User: The target is protein A33 from vaccinia virus.

Target sequence: STTQYDHKESCNGLYYQGSCYILHSDYQMFSDAAANCTAESSTLPNKSDVMITWLIDYVEDTWGSDGNPITKTTSDYQDSDVSQEVRKYFCVKTMN

Starting antibody Fv, heavy (HC) and light (LC) chains each numbered sequentially: VH: QVQLVQSGPEVKKPGTSMKISCKASGFTDDINSIQWVRQARGQRLEWIGWIKIDRGRTNYAQKFQERVTITRDMSTSTAYMELSSLRSEDTAVYYCAAFSIFPEPYGYWGQGTLVTVSS VL: DIQMTQSPSSLSASVGDRVTITCRASQSIYEVLNWYQQKPGRAPKLLIYAADLLASGVPSRFSGSGSGTDFTLTISSLQPEDFATYYCQQSYDYPYTFGQGTKLEIK

Modelled complex:
Amino acid sequence: STTQYDHKESCNGLYYQGSCYILHSDYQMFSDAAANCTAESSTLPNKSDVMITWLIDYVEDTWGSDGNPITKTTSDYQDSDVSQEVRKYFCVKTMN
Amino acid sequence: QVQLVQSGPEVKKPGTSMKISCKASGFTDDINSIQWVRQARGQRLEWIGWIKIDRGRTNYAQKFQERVTITRDMSTSTAYMELSSLRSEDTAVYYCAAFSIFPEPYGYWGQGTLVTVSS
Amino acid sequence: DIQMTQSPSSLSASVGDRVTITCRASQSIYEVLNWYQQKPGRAPKLLIYAADLLASGVPSRFSGSGSGTDFTLTISSLQPEDFATYYCQQSYDYPYTFGQGTKLEIK
């Protein structure tokens, strides 16, 4: 149907390998962020997908799909009580 | 678009500290972090560290860990980098750069600040 | 630290030439590789990110390729404004590191 460049140009966010990562600057608890992404036919980023890409520099410290803030493999950042935290987040969708 | 304007050149004596400012046109939702890089004359670029705008979290190259402090002020949209215990090897042009999330993720760079450390 | 080694360190070329610059990482960085152009007295300018994605406003004569440890920046038909120093940078793991640069000079 369309080329990789066509999908990149239609992404209102960070484009990587057919997926569009759209920033939501509203601060939400994990469950609400996840629900918001689902309402857009999207998901929160998966850490293992992004930690091996340049995307890690953008999504670090935002909600991951596993309910934790995303960290780099060598990062020691980890909030001890994430249940009460609100954070910005990205919603990820695969472009057609 | 983000514009980054850095403070002017500095001449410092060994053993002192310097602090460079990097004023952004705005810390919009599009700006994720400010990183700091330096370049001595004729040398490669050297990464110093970054600060995440949202939560103020920092990461420093180990080489600078004990001497560098990076901060930001949300009310003035300004990041700062302070380097202490200066020595002649710290003479370099210091750059700040912003990584924007807005649909074309690419770095915006300040104009550079020459810091000269001489006895 | 992940060491980034560029080749060549310098080269001379003529307008219209095809130029290829390589960058090798000391361990896999997947595609987490940027290319920058820097002219004397100026800040670096992002050309390529994610190994092969063109930054906004960068002419299509610039292209990037590679993954893992071996990466290439290509200028398909050199223009007068392309004479500069080019740097690769990995941002996969801390500390982020740059190659030593490749100075491209007019012949």
């Amino acid at each position: 149907s369309t080329t990789q460049y066509d999908h990149k140009e239609s992404c209102n966010g960070l484009y990587y390998q057919g997926s569009c990562y759209i920033l939501h600057s509203d601060y939400q608890m994990f469950s609400d962020a996840a629900a918001n992404c689902t309402a857009e036919s999207s998901t929160l980023p998966n850490k293992s997908d992004v930690m091996i890409t340049w995307l890690i520099d953008y999504v670090e410290d935002t909600w991951g799909s596993d309910g934790n803030p995303i960290t780099k493999t060598t990062s020691d950042y980890q909030d001890s009580d994430v249940s009460q935290e609100v954070r910005k987040y990205f919603c990820v969708k695969t472009m057609n | 678009q983000v514009q980054l304007v850095q403070s002017g050149p500095e001449v410092k004596k060994p053993g002192t500290s310097m602090k460079i400012s990097c004023k952004a046109s705005g810390f919009t939702d599009d700006i994720n972090s400010i990183q700091w890089v330096r370049q001595a004359r004729g040398q490669r670029l050297e990464w110093i560290g970054w600060i995440k705008i949202d939560r103020g979290r920092t990461n420093y190259a180990q080489k600078f860990q004990e001497r560098v402090t990076i901060t930001r002020d949300m009310s003035t949209s300004t990041a700062y980098m302070e380097l202490s215990s200066l020595r002649s090897e710290d003479t370099a042009v210091y750059y700040c750069a912003a990584f924007s999330i807005f649909p074309e993720p690419y770095g915006y760079w300040g104009q550079g600040t020459l810091v000269t450390v001489s006895s | 630290d992940i060491q980034m080694t560029q080749s060549p360190s310098s080269l001379s070329a003529s307008v219209g030439d095809r130029v290829t610059i390589t960058c090798r990482a000391s361990q896999s960085i997947y595609e987490v590789l940027n290319w920058y152009q820097q002219k004397p007295g100026r800040a670096p300018k992002l050309l390529i990110y994610a190994a092969d994605l063109l930054a906004s406003g960068v002419p299509s004569r610039f292209s990037g390729s590679g993954s893992g440890t071996d990466f290439t920046l290509t200028i398909s038909s050199l223009q007068p404004e392309d004479f500069a120093t080019y740097y690769c940078q990995q941002s996969y793991d801390y500390p982020y590191t740059f190659g030593q640069g490749t100075k491209l000079e007019i012949k």

Reply: Every structure and binding outcome here is a computational prediction, and none comes from an assay.

User: I'm thinking about HC P103->G, in CDR-H3. Is it worth it?

Reply: Probably, yes. A gain in binding is predicted, and this design becomes the current lead. The proline has no lasting contact with A33, whereas the glycine backbone hydrogen-bonds to target Y58. Removing the ring frees a backbone NH and loosens the loop, which may allow that bond. HC F102 also settles against target L23, and HC D29 gains a backbone hydrogen bond to target K88, though LC E31 loses its bond to target Y16.

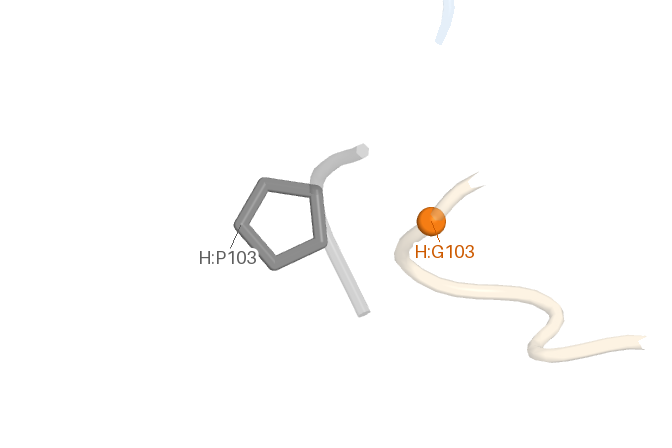
HC P103->G, with the old binder laid onto the new pose, the old side chain gray and the new orange; target residues, blue in close-ups, are too distant to appear. Only one of the repeated predictions is pictured each time, with dashes for its possible hydrogen bonds; only those that persist from model to model count as bonds in the text.

User: For HC F102->Y, next door, which way does binding move?

Reply: No real change is predicted, so the current lead stays. Either ring rests against L23, on a target strand, and the added hydroxyl finds no partner. HC D29 loses its bond to target K88 at no apparent cost.

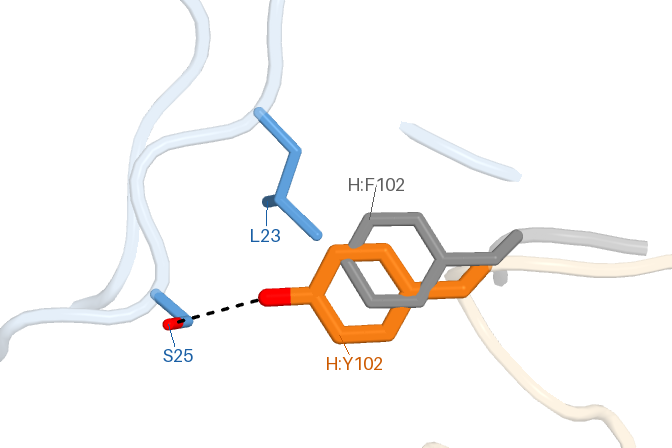
HC F102->Y with target L23 and S25.

User: What's the verdict on HC F99->Y, also in CDR-H3?

Reply: Detrimental in the predictions, so it is dropped. Both rings lie against D57 and Y58 in a target helix, but the hydroxyl may crowd this spot. Salt bridges from HC K52 to target E60 and from HC R55 to target E85 disappear, as does the HC D29 bond to target K88, while LC Y96 gains a hydrogen bond to target D57.

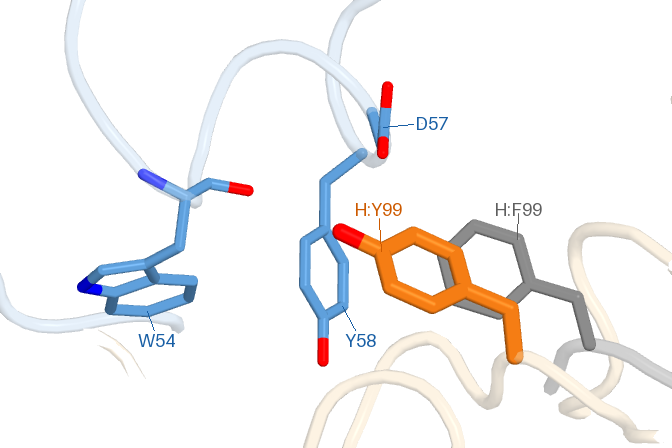
HC F99->Y with target W54, D57 and Y58.

User: Does LC S91->I, in CDR-L3, bind less well than the current lead?

Reply: Yes, it is predicted to bind far less well. The serine hydrogen-bonds to target D57 and, through its backbone, to target K72. Isoleucine only grazes them, and LC Y94 loses its hydrogen bond to target E60. A branched, greasy side chain probably fits badly between these charged groups, even though LC Y92 and LC Y96 pick up bonds to them.

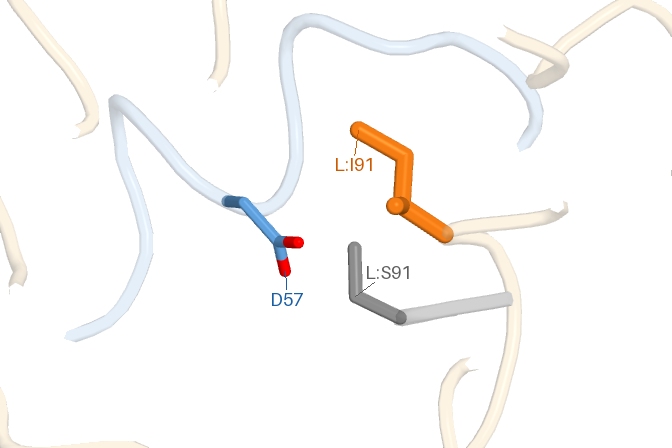
LC S91->I with target D57.

User: Does LC Y96->R, in the same loop, reduce affinity?

Reply: Yes, predicted affinity falls. The tyrosine hydrogen-bonds to target K72. Arginine forms a salt bridge with target D57 but brings its positive charge close to that lysine, and the bridge from HC K52 to target E60 is lost. With opposite charges so near each other on the target, a neutral polar group seems the better match.

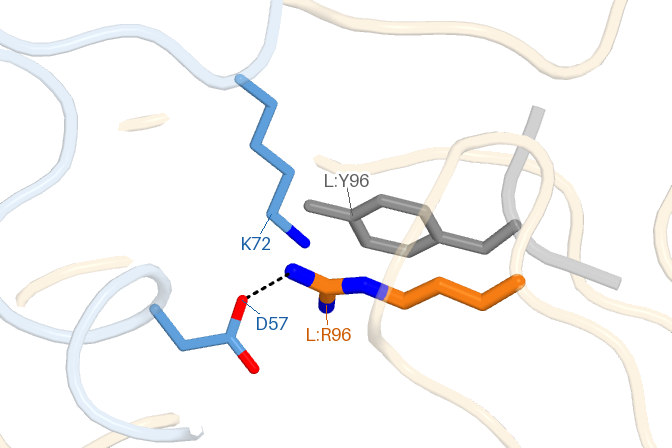
LC Y96->R with target D57 and K72.

User: Up, down or flat: how does LC S91->G affect binding?

Reply: Down, in the model. Glycine keeps the backbone bond to target K72 but has no hydroxyl for target D57. LC Y94 again lets go of target E60, and LC L53 leaves target W54, despite some new CDR-H2 contacts. Both replacements remove the hydroxyl, and isoleucine's larger penalty suggests that bulk adds to the harm.

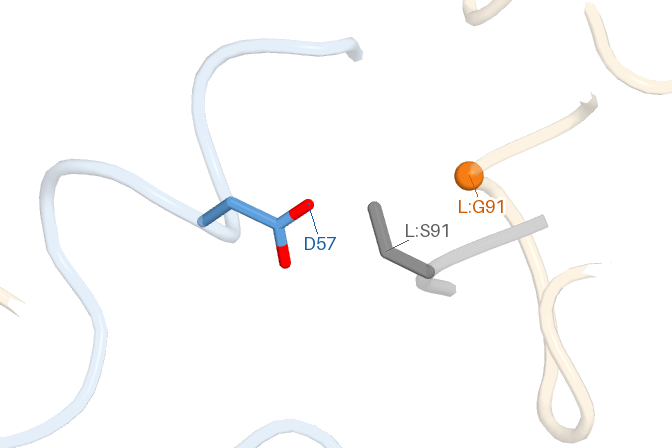
LC S91->G with target D57.

User: Would LC E31->V, in CDR-L1, be worth making?

Reply: Probably not, as binding is predicted to fall. The glutamate only skims target Y16, I52, T53 and W54, while valine sits against target T53. The contacts don't explain the decline, though this rim position may prefer a polar side chain.

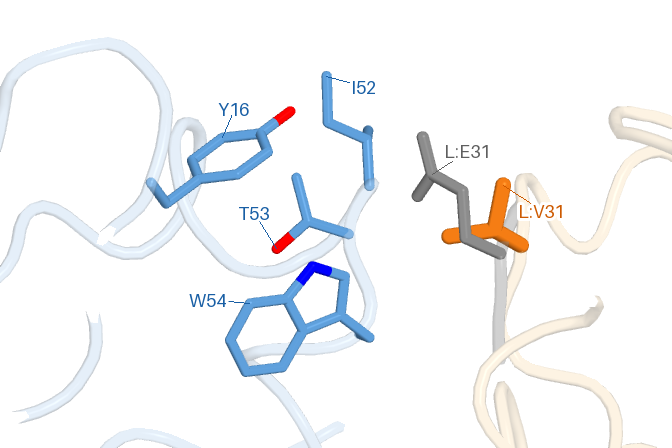
LC E31->V with target Y16, I52, T53 and W54.

User: In which direction does LC Y94->G, in CDR-L3, take binding?

Reply: Neither way, by prediction, and the current lead keeps its tyrosine. That residue hydrogen-bonds to target E60 and leans on target K72, while glycine holds on to nothing. A new backbone bond from LC Y92 to target K72 may compensate. This also suggests that losing the E60 bond is not what hurts the LC S91 variants.

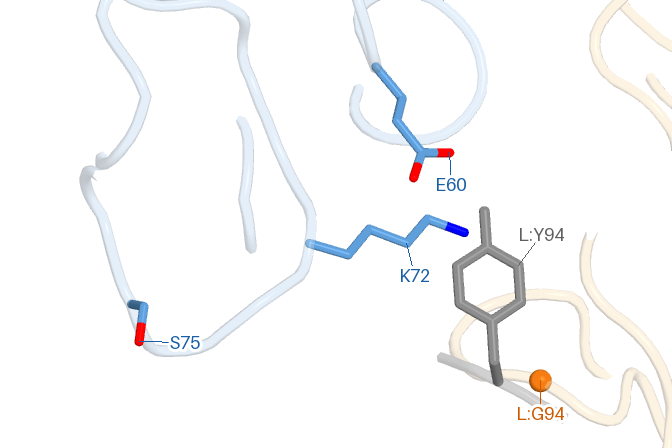
LC Y94->G with target E60, K72 and S75.

User: And the verdict on HC F99->S?

Reply: Beneficial, as modelled, and it becomes the current lead. Phenylalanine touches target D57 and Y58, whereas serine touches only Y58, and the antibody shifts its pose. HC N32 now meets target Y58 and hydrogen-bonds to the backbone of target D57, and HC W50 comes against D57 too. The contacts lost with HC F99->Y vanish here as well, so they cannot alone explain either result. Size fits both: a smaller residue may let its neighbors settle onto the helix.

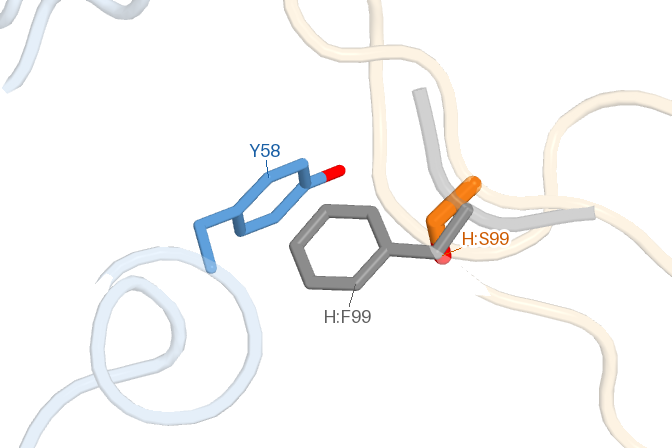
HC F99->S with target Y58, the old binder laid onto the new pose.

User: On this background, does HC F102->Y bind less well than the current lead?

Reply: Yes, predicted binding is weaker. In the shifted pose, either ring lies against target loop residues N12 and G13, and with tyrosine LC L53 loses touch with target Y16. The hydroxyl again gains no bond and may be harder to accommodate here. A substitution that is neutral in one pose can carry a cost in another.

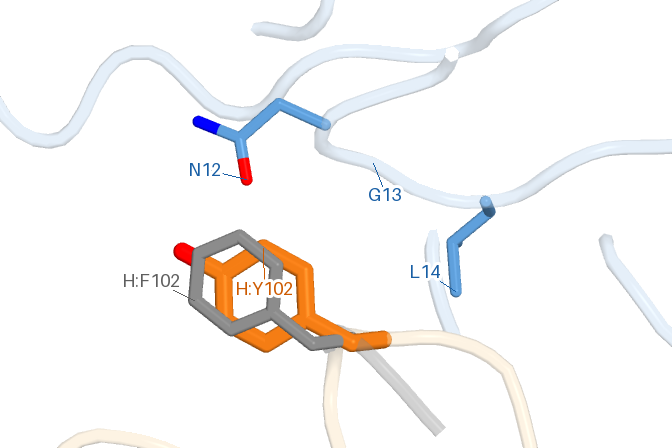
HC F102->Y with target N12, G13 and L14.

User: Does LC E31->D lower affinity?

Reply: No, computed affinity stays about the same, and the current lead stands. The glutamate just brushes target Y16, while the shorter aspartate hydrogen-bonds to it. Together with the valine result, this suggests that staying polar or acidic matters more than making that bond.

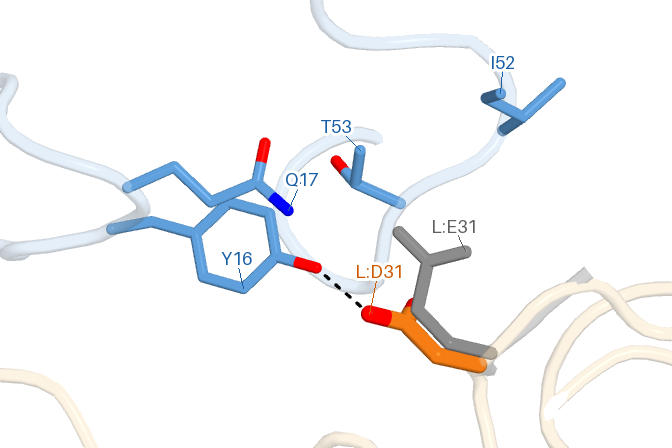
LC E31->D with target Y16, Q17, I52 and T53.

User: Is binding up, down or flat with HC S100->P, in CDR-H3?

Reply: Up, according to the predictions, making this design the current lead. Both residues hydrogen-bond to target Y58 through the backbone, so the serine hydroxyl appears dispensable. Proline may hold the loop in a shape suited to binding. In CDR-H2, HC R55 now rests against target D61, and HC R57 gains a hydrogen bond to target T71 and a salt bridge with target D76.

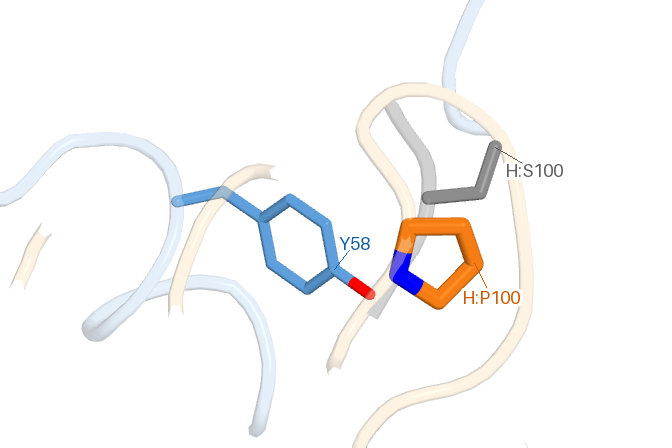
HC S100->P with target Y58.

User: How about LC A50->G, in CDR-L2? Worth it?

Reply: Not for binding, since no change is expected, and it is not carried forward. The alanine methyl sits against target W54, which glycine scarcely reaches. LC L53 also leaves target Y16, but LC E31 engages that tyrosine and HC P105 meets target Y58, perhaps balancing the losses.

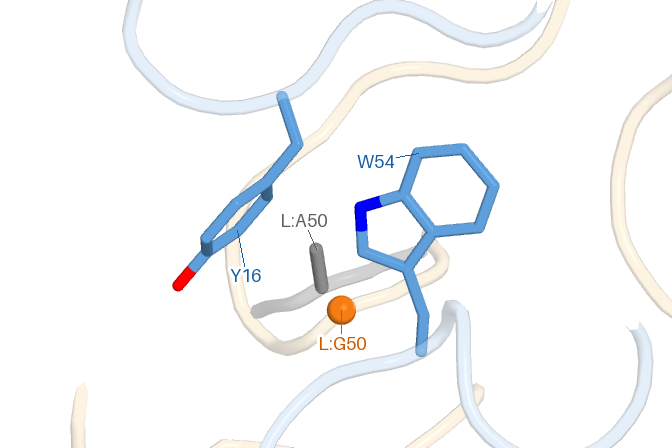
LC A50->G with target Y16 and W54.

User: Which way does binding go with HC P105->G, in CDR-H3?

Reply: Sharply downward in the predictions. The proline ring lies against target W54, a good nonpolar partner for it. With glycine, the antibody cannot be placed reliably on the target, so there are no new contacts to interpret. Losing both that packing and the loop's stiffness is a plausible cause.

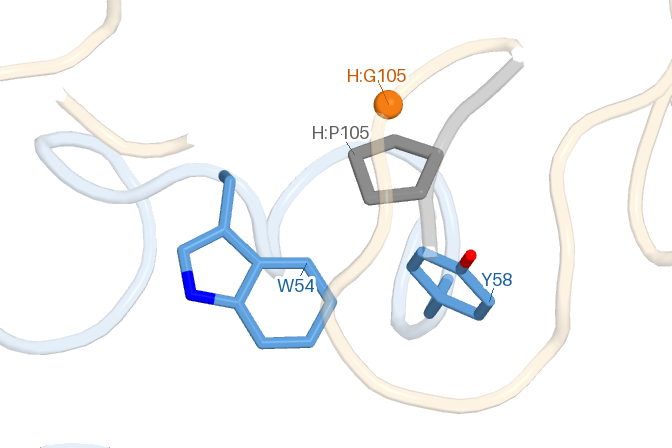
HC P105->G with target W54 and Y58, the variant laid onto the earlier design's pose.

User: What's your verdict on HC W50->H, in CDR-H2?

Reply: It is predicted to be detrimental. Tryptophan spans target D57 and E60, while the smaller histidine hardly reaches D57. HC K52 loses its bond to the backbone of target Y58, and HC R55 parts from target D61. New polar contacts to target D57, E60 and D61 apparently cannot replace the broad ring.

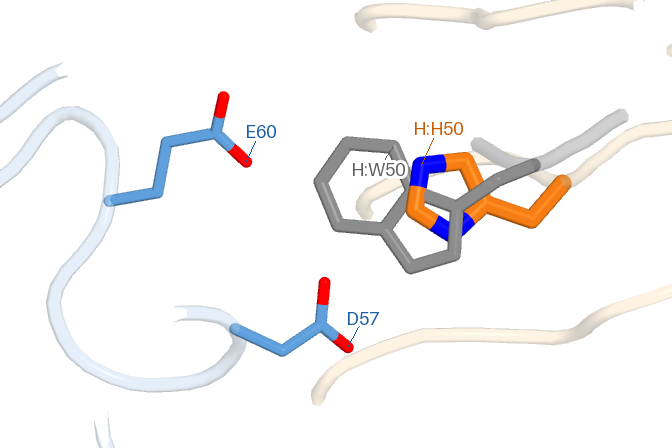
HC W50->H with target D57 and E60.

User: Does LC L53->F, in CDR-L2, bind less well than the current lead?

Reply: Yes, far less well in the model. Leucine nestles against Y16 on a target strand, whereas phenylalanine gives that up and only grazes target K8. The rigid ring may not fit. The lost contact alone is an unlikely explanation, because LC A50->G loses it without penalty.

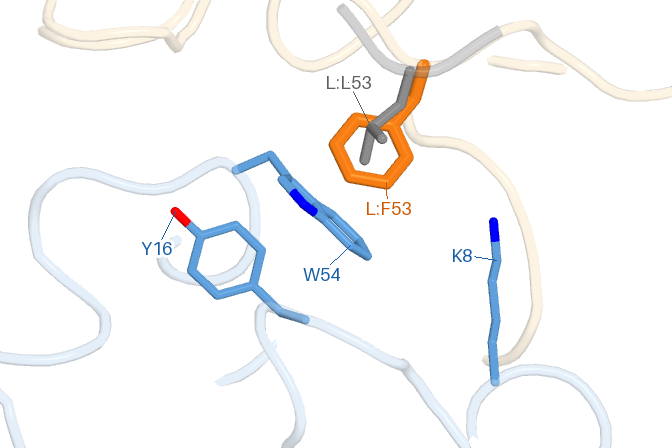
LC L53->F with target K8, Y16 and W54.

User: Which design is best overall?

Reply: The one combining HC P103->G, HC F99->S and HC S100->P, all in CDR-H3. It is predicted to bind far better than the starting antibody, with a confidently modelled interface.

Its sequence is: VH: QVQLVQSGPEVKKPGTSMKISCKASGFTDDINSIQWVRQARGQRLEWIGWIKIDRGRTNYAQKFQERVTITRDMSTSTAYMELSSLRSEDTAVYYCAASPIFGEPYGYWGQGTLVTVSS VL: DIQMTQSPSSLSASVGDRVTITCRASQSIYEVLNWYQQKPGRAPKLLIYAADLLASGVPSRFSGSGSGTDFTLTISSLQPEDFATYYCQQSYDYPYTFGQGTKLEIK

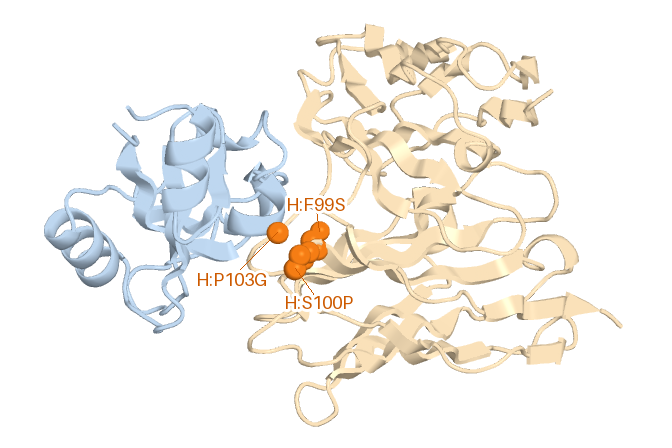
The whole final complex, with the target pale blue, the binder pale orange and the side chains that differ from the start as orange spheres.

User: So what does A33 want from a binder?

Reply: The predictions favor a close fit around target W54, D57 and Y58. In CDR-H3, that means a small residue at HC 99, with proline at HC 100 and glycine at HC 103 offering backbone hydrogen bonds to target Y58. Target W54 suits nonpolar partners, notably HC P105, supported by LC Y49.

Around target D57 and K72, they favor neutral hydrogen-bonding side chains: a small serine at LC 91 and tyrosine at LC 96. The broad ring of HC W50 covers target D57 and E60, while HC R55 and HC R57 answer the acidic target residues E60, D61 and D76. At the edges, leucine suits LC 53, phenylalanine HC 102 and an acidic residue LC 31. LC 50 and LC 94 each tolerate glycine.

The predictions argue against tyrosine at HC 99, isoleucine or glycine at LC 91, phenylalanine at LC 53, a positive charge beside target K72, and shrinking HC W50 or HC P105.